# Tuning a nanobody against RuvC

Our target was the crossover junction endodeoxyribonuclease RuvC from Actinomycetes.

Target sequence: MRVVGVDPGLTMCGLAAVDVETNRRATLVDVTVVGTPPDVPLDKRLLAIAEGIDAWLDRHEPDVVAIERVFSQLNVSTVMGTAQASGIVIAAAARRGIPVALHTP

Starting nanobody, numbered sequentially along the chain: DVQLQASGGGSVQAGGSLRLSCVASQNNIFANYTGWYRQVPGSQRERVALILGSYIEYAGSVEGRFTISRDNAKNSIYLQMNNLKPEDSAVYYCRAFHGRDYWGQGTQVTVSS

Predicted starting complex, target first:
Amino acid sequence: MRVVGVDPGLTMCGLAAVDVETNRRATLVDVTVVGTPPDVPLDKRLLAIAEGIDAWLDRHEPDVVAIERVFSQLNVSTVMGTAQASGIVIAAAARRGIPVALHTP
Amino acid sequence: DVQLQASGGGSVQAGGSLRLSCVASQNNIFANYTGWYRQVPGSQRERVALILGSYIEYAGSVEGRFTISRDNAKNSIYLQMNNLKPEDSAVYYCRAFHGRDYWGQGTQVTVSS
Repeated sequence: MRVVGVDPGLTMCGLAAVDVETNRRATLVDVTVVGTPPDVPLDKRLLAIAEGIDAWLDRHEPDVVAIERVFSQLNVSTVMGTAQASGIVIAAAARRGIPVALHTP
Repeated sequence: DVQLQASGGGSVQAGGSLRLSCVASQNNIFANYTGWYRQVPGSQRERVALILGSYIEYAGSVEGRFTISRDNAKNSIYLQMNNLKPEDSAVYYCRAFHGRDYWGQGTQVTVSS
């Protein structure tokens, strides 16, 4: 089973691909980051994240996408960015018929 | 540690051309966000051109004259500057954003009338 793991965020969106065996052994296939600087307009930042996740899902063709859940934090702008990135990832998986698993830390 | 090395600056007459280069010491540094900035002494650093994913943008003052490009295989980005004007004189800095900010040391461009 191939799993794509996502650590969502606007500034740093982490992407991983992992092969998980029935015996629960996991092998890292690949890892990357989509980074967007805060001084770029939001629409362009989100577009770059969308293009990055689309390319990653097309390349690795996972059976499931696992996303870390967004938590309330003291910094509202960080929470908003994480939620925005998560939404893009969820939509990209949904467009491909790939189930999404949400994780809490 | 990641280092960005900018080069290709120099002196040129108005109407001339220069090509700036920026090389990263590690792979994938230019894979996401990269850009060229310039600064005249006493002013704020201004963005001249950027690449972010498929999106490319130029400052209005250089559009049609400057071209940013990226060669990921060489860990390099470039700025082709055509039809240079005296107001293009500045120190030019390359930037990458890959988990954190990286800046080159700058290369001086001087355009004479």

Every structure and binding outcome here came from computation, and none from measurement.

## 1. Candidate N32L

Consider N32L, in the binder's CDR1. Relative to the starting nanobody, our first reference, predicted affinity was lowered. The asparagine had hydrogen-bonded to the backbone of target V33 and G35 while resting against V34. Leucine kept V34 and reached target A48, but its side chain could form no hydrogen bonds. Either lost polarity or added bulk might have mattered, so keep both in mind.

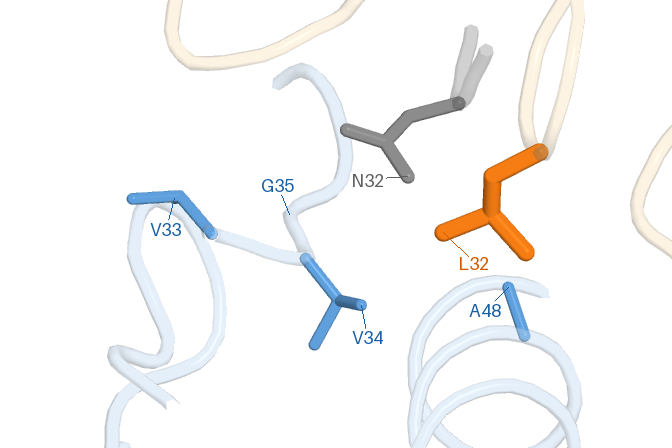
N32L, with the old side chain gray, the new one orange, and target V33, V34, G35 and A48 blue. Each close-up shows one of several predicted models, with close polar atoms joined by dashes; the description keeps to bonds found in a majority of the models.

## 2. Candidate A31S

Here we examined A31S, next door. Predicted binding was essentially unaffected. Neither alanine nor serine made lasting contact with the target, so the added hydroxyl apparently found no partner.

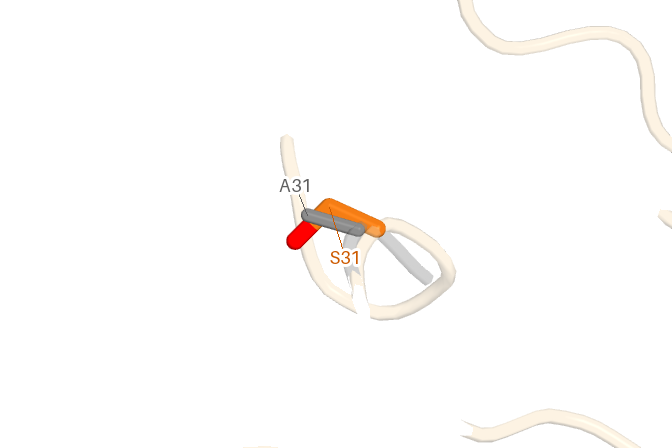
A31S, with no target residue near enough to draw.

## 3. Candidate S54F

Modelled binding with S54F, in CDR2, worsened. The serine had hydrogen-bonded to target E51 through both backbone and side chain. Phenylalanine could not be placed reliably, so we could only suspect that a large ring was a poor substitute beside that carboxylate.

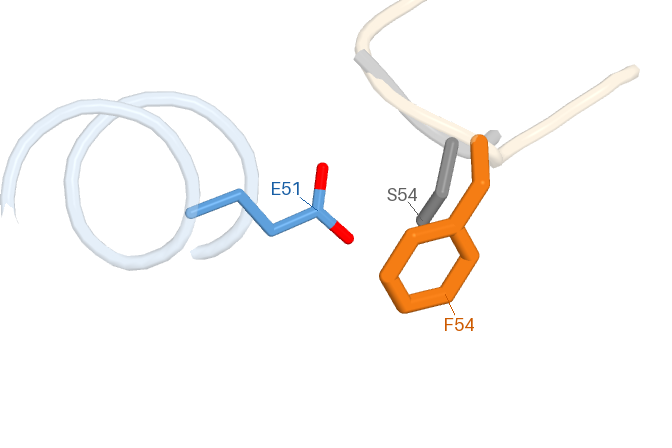
S54F beside target E51.

## 4. Candidate N32Y, Y55R

Relative to the reference, N32Y with Y55R weakened the predicted association. Binder Y32 gave up the bonds to target V33 and G35, lay against V34, A48 and G52, and bonded to the G52 backbone. Binder position 55 left target K44 for L47 and a salt bridge with E51, while binder S54 lost its backbone bond to that glutamate. Notice that attractive new contacts did not guarantee a gain.

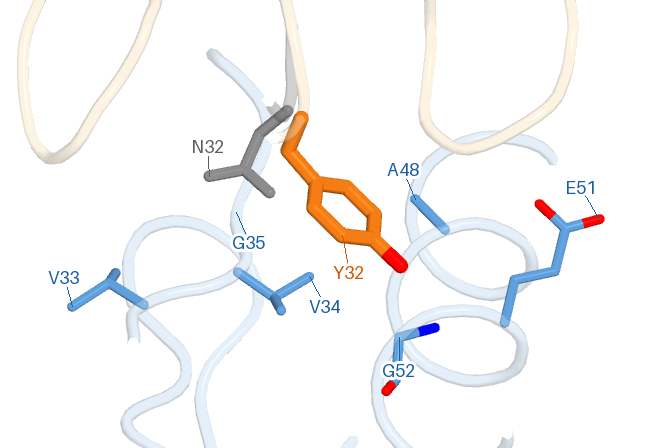
N32Y among target V33, V34, G35, A48, E51 and G52.

## 5. Candidate N32G

The sequence containing N32G was predicted to bind about as tightly as the reference, although glycine kept none of the asparagine's contacts. This brought us back to our first question. The hydrogen bonds seemed dispensable, which made a larger side chain the likelier trouble with leucine, and perhaps with tyrosine. The reference kept N32.

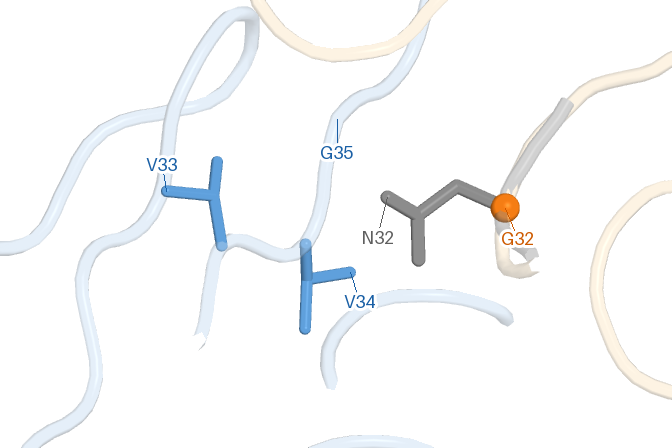
N32G beside target V33, V34 and G35.

## 6. Candidate N32R, L52A, Y55F, F97Y

Consider N32R, L52A, Y55F and F97Y together. Predicted affinity fell sharply. In the reference, binder L52 had leaned on target V40, K44 and A48, and binder F97 had covered target T11 and G35 through P38. None of the new residues could be positioned with confidence. Trimming the leucine may have removed useful packing, but we could not single out a mutation.

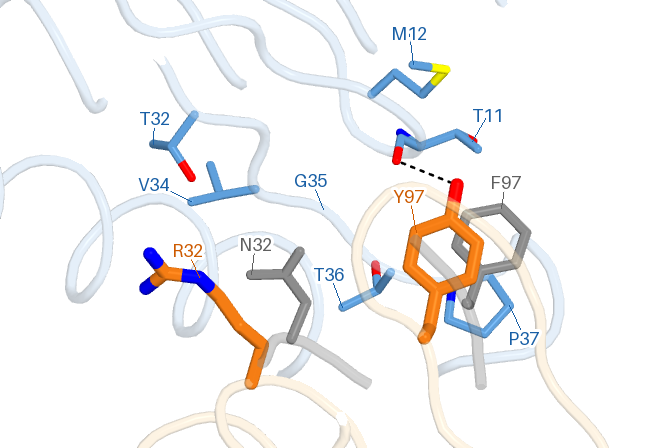
F97Y and N32R, with target T11, M12, T32 and V34 through P37.

## 7. Candidate N28G

Here we looked at N28G, in CDR1. Computed binding stayed about the same. As at binder position 31, neither the old residue nor the new one engaged the target steadily, so there was probably little to lose.

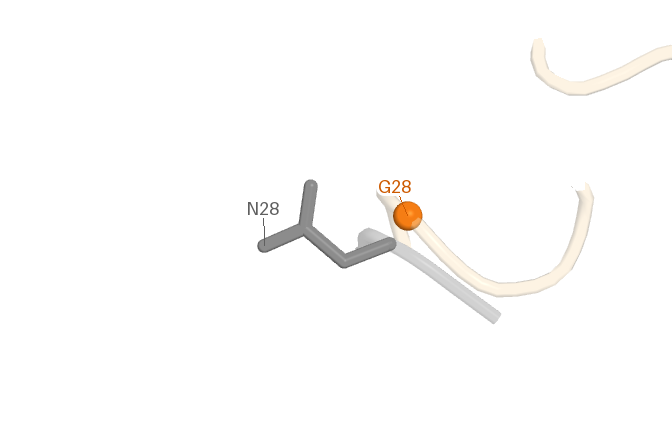
N28G, with no target residue within drawing range.

## 8. Candidate N32I, Y33M, L52F, Y55D

Predicted binding with N32I, Y33M, L52F and Y55D worsened greatly. All four original residues had touched the target, including binder Y33, whose ring lay on target P37 and V40. You might have expected the new aspartate to pair with target K44, but the model offered no trustworthy arrangement, and the cause remained unresolved.

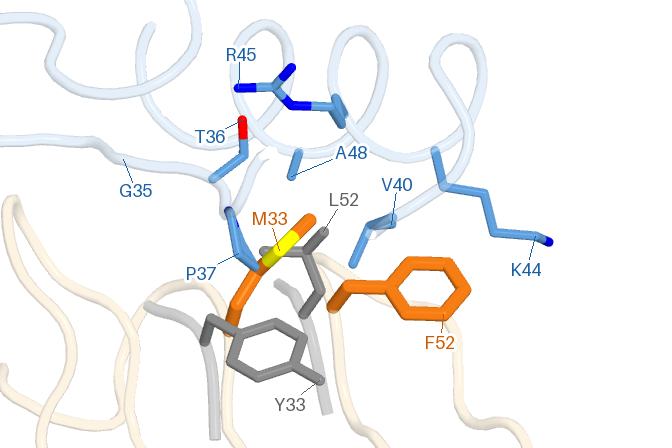
Y33M and L52F, with target residues including P37, V40, K44 and A48.

## 9. Candidate G99P

Relative to the reference, G99P in CDR3 strengthened the modelled association. Glycine had only grazed target M12, whereas proline settled against it. Nonpolar carbon suits a methionine neighbour, and replacing a flexible glycine may also have steadied the loop. This candidate became the reference.

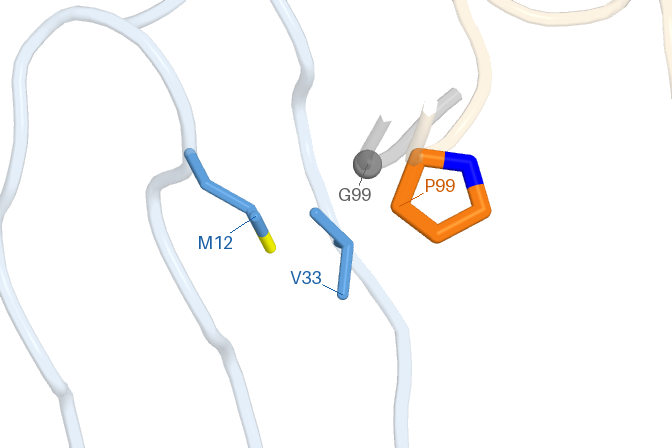
G99P near target M12 and V33.

## 10. Candidate N32R, Y33Q, Y55W, F97L

The sequence containing N32R, Y33Q, Y55W and F97L was predicted to bind far more loosely. Binder Y33 and F97 had both contacted target P37, and aromatic faces generally pack well against proline. Removing both rings was a plausible cost, though two other mutations came along and no dependable pose emerged.

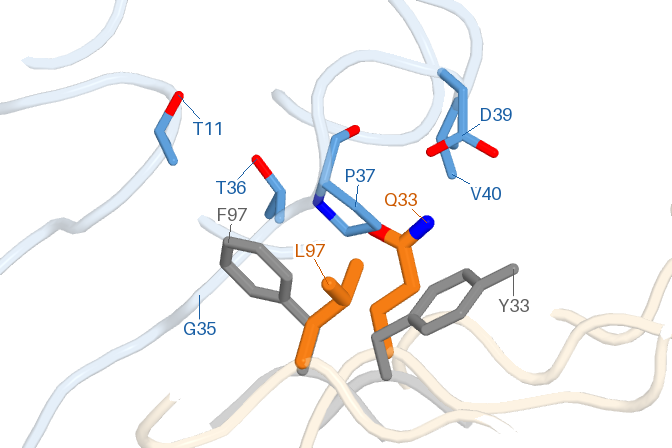
F97L and Y33Q laid onto the earlier design's pose, with target T11, G35, T36, P37, D39 and V40.

## 11. Candidate G53T, S54R, Y55S, E57D

Consider G53T, S54R, Y55S and E57D, all in CDR2. Expected affinity was raised. Where glycine had merely brushed target E51, binder T53 packed against E51 and G52 and hydrogen-bonded to the backbone of target A48. Binder R54 kept the backbone bond to target E51, lay along E51 and A55, and reached D58 for a salt bridge.

Now follow the handovers. Binder S55 let go of target K44 and bonded to E51 through backbone and hydroxyl, as binder S54 once had. Binder D57 took up target K44 with packing and a salt bridge, where the longer glutamate had held nothing steadily.

The loop thus appeared to match this helix's charges better, even though framework R47 of the binder now sat near the like-charged target K44. No mutation was isolated, and all four entered the reference.

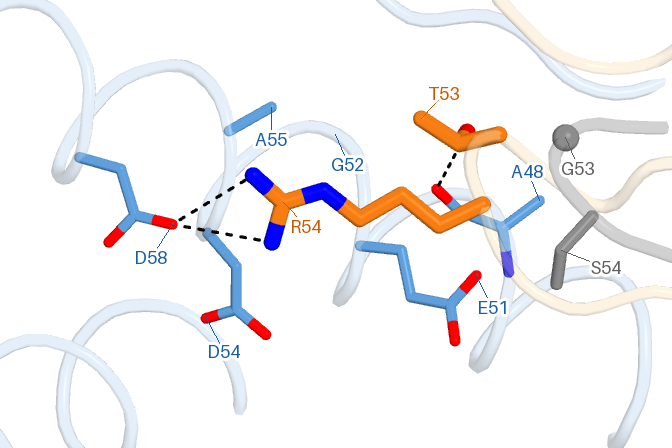
S54R and G53T against target A48, E51, G52, D54, A55 and D58.

## 12. Candidate P99A

Here we examined P99A. Predicted binding was enhanced. In the current reference, proline only skimmed target M12, and alanine did likewise, so the contacts did not explain the gain. Perhaps alanine offered a useful compromise between glycine's freedom and proline's rigidity. A99 was carried forward.

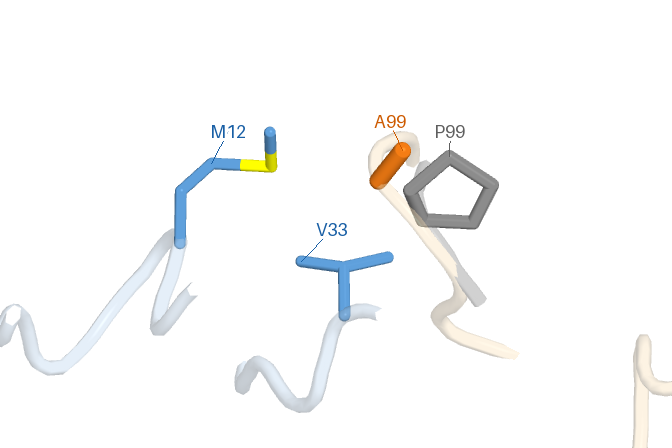
P99A near target M12 and V33.

## 13. Candidate L52N

Computed binding with L52N worsened. By now, binder L52 nestled against target L47, A48 and E51, and asparagine retained only A48. A polar amide was probably a poor cover for this largely nonpolar patch of helix, and leucine stayed.

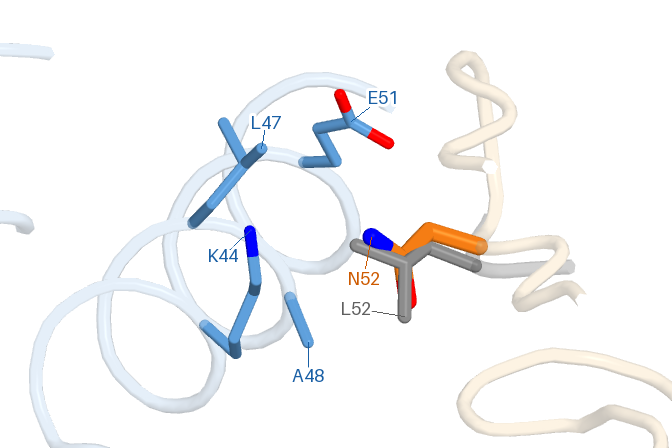
L52N facing target K44, L47, A48 and E51.

## 14. Candidate N32G, T34V, T53G, S55Y

Relative to the reference, N32G, T34V, T53G and S55Y greatly weakened the predicted association. Binder G32 lost target V34, and binder position 34 remained out of contact. Binder G53 kept just a glancing touch on target E51, while binder Y55 traded the serine's hydrogen bonds with E51 for packing on target K44.

The whole pose shifted. Binder L52 lost target L47, and binder R54 lost target D54 and A55. New contacts from binder R47, L52 and F97 to target D39, T36 and M12, respectively, did not compensate. Since N32G alone had been neutral earlier, suspicion fell on the dismantled network around target E51, without proof.

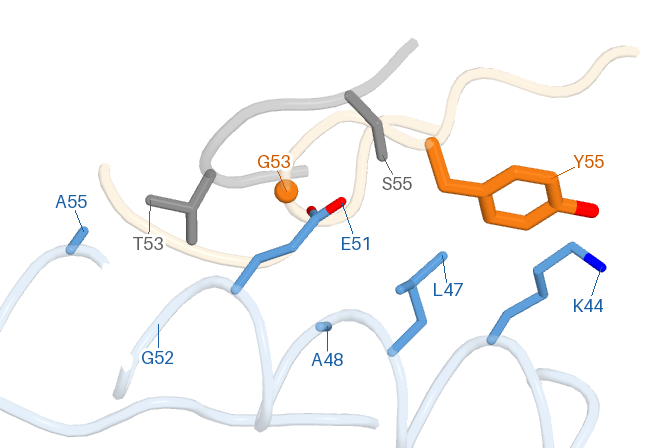
T53G and S55Y, with target K44, L47, A48, E51, G52 and A55.

## 15. Candidate Y33W, T34G

The sequence containing Y33W and T34G was predicted to bind more tightly. Tryptophan kept the tyrosine's contact with target P37 but not V40, and binder position 34 had no stable partner before or after. Elsewhere, binder R47 gained packing on target P41, and binder D57 on target K44. The larger ring and adjacent glycine may have reseated the binder, though their contributions could not be separated. Both joined the reference.

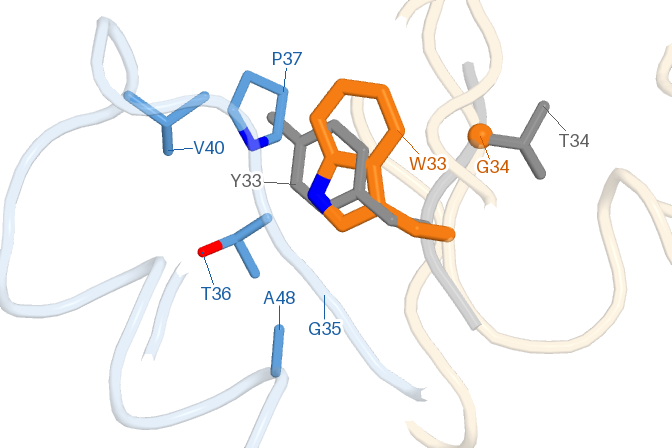
Y33W and T34G near target G35, T36, P37, V40 and A48.

## 16. Candidate L50I, L52F

Consider L50I with L52F, both in CDR2. Relative to the reference, modelled affinity was lowered. Isoleucine lost the faint contacts of binder L50 with target V40 and K44. Phenylalanine held target L47 and A48 but not E51, and binder R47 came away from target P41 and K44. Hydrophobicity alone seemed insufficient, with shape probably mattering at one or both positions.

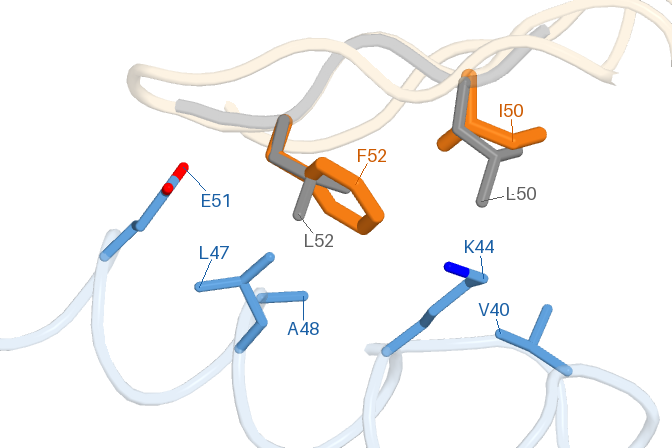
L52F and L50I beside target V40, K44, L47, A48 and E51.

## What this target wanted from a binder

The best design was candidate 15, carrying Y33W, T34G, G53T, S54R, Y55S, E57D and G99A relative to the start. It was predicted to bind far better than the starting nanobody, with a confidently modelled interface.

Final sequence: DVQLQASGGGSVQAGGSLRLSCVASQNNIFANWGGWYRQVPGSQRERVALILTRSIDYAGSVEGRFTISRDNAKNSIYLQMNNLKPEDSAVYYCRAFHARDYWGQGTQVTVSS

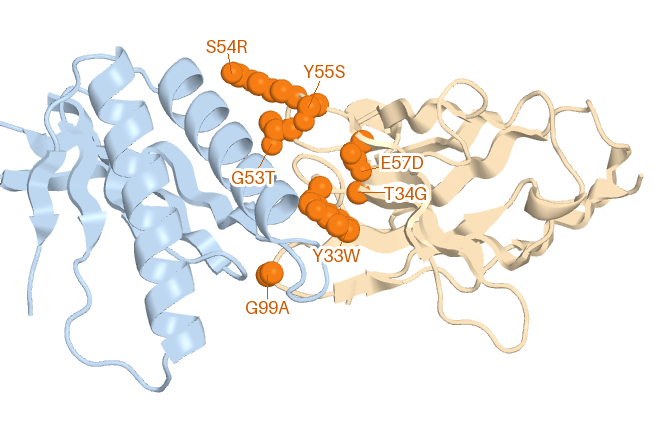
The final complex, with the target pale blue, the binder pale orange, and side chains that differ from the start as orange spheres.

So what did the predictions favor? Along the target's helix, they favored a CDR2 that combined packing with complementary charge. Binder L52 covered target L47 and A48, and binder T53 sat against target E51 and G52. The binder's R54 backbone and small, polar S55 hydrogen-bonded to target E51, while binder R54 and D57 formed salt bridges with target D58 and K44, respectively. The evidence supported those four CDR2 mutations as a group.

Over the target's loops, the favored design set aromatic rings, binder W33 and F97, against target P37, and binder R95, never varied, paired with target D39. Alanine was preferred at binder position 99, while the mutations tried at 28 and 31 made little difference.

The predictions argued against extra bulk at binder position 32, asparagine at 52 and phenylalanine at 54. They also disfavored combinations that put phenylalanine at 52, removed the aromatic rings at 33 and 97, or broke up the hydrogen bonds to target E51.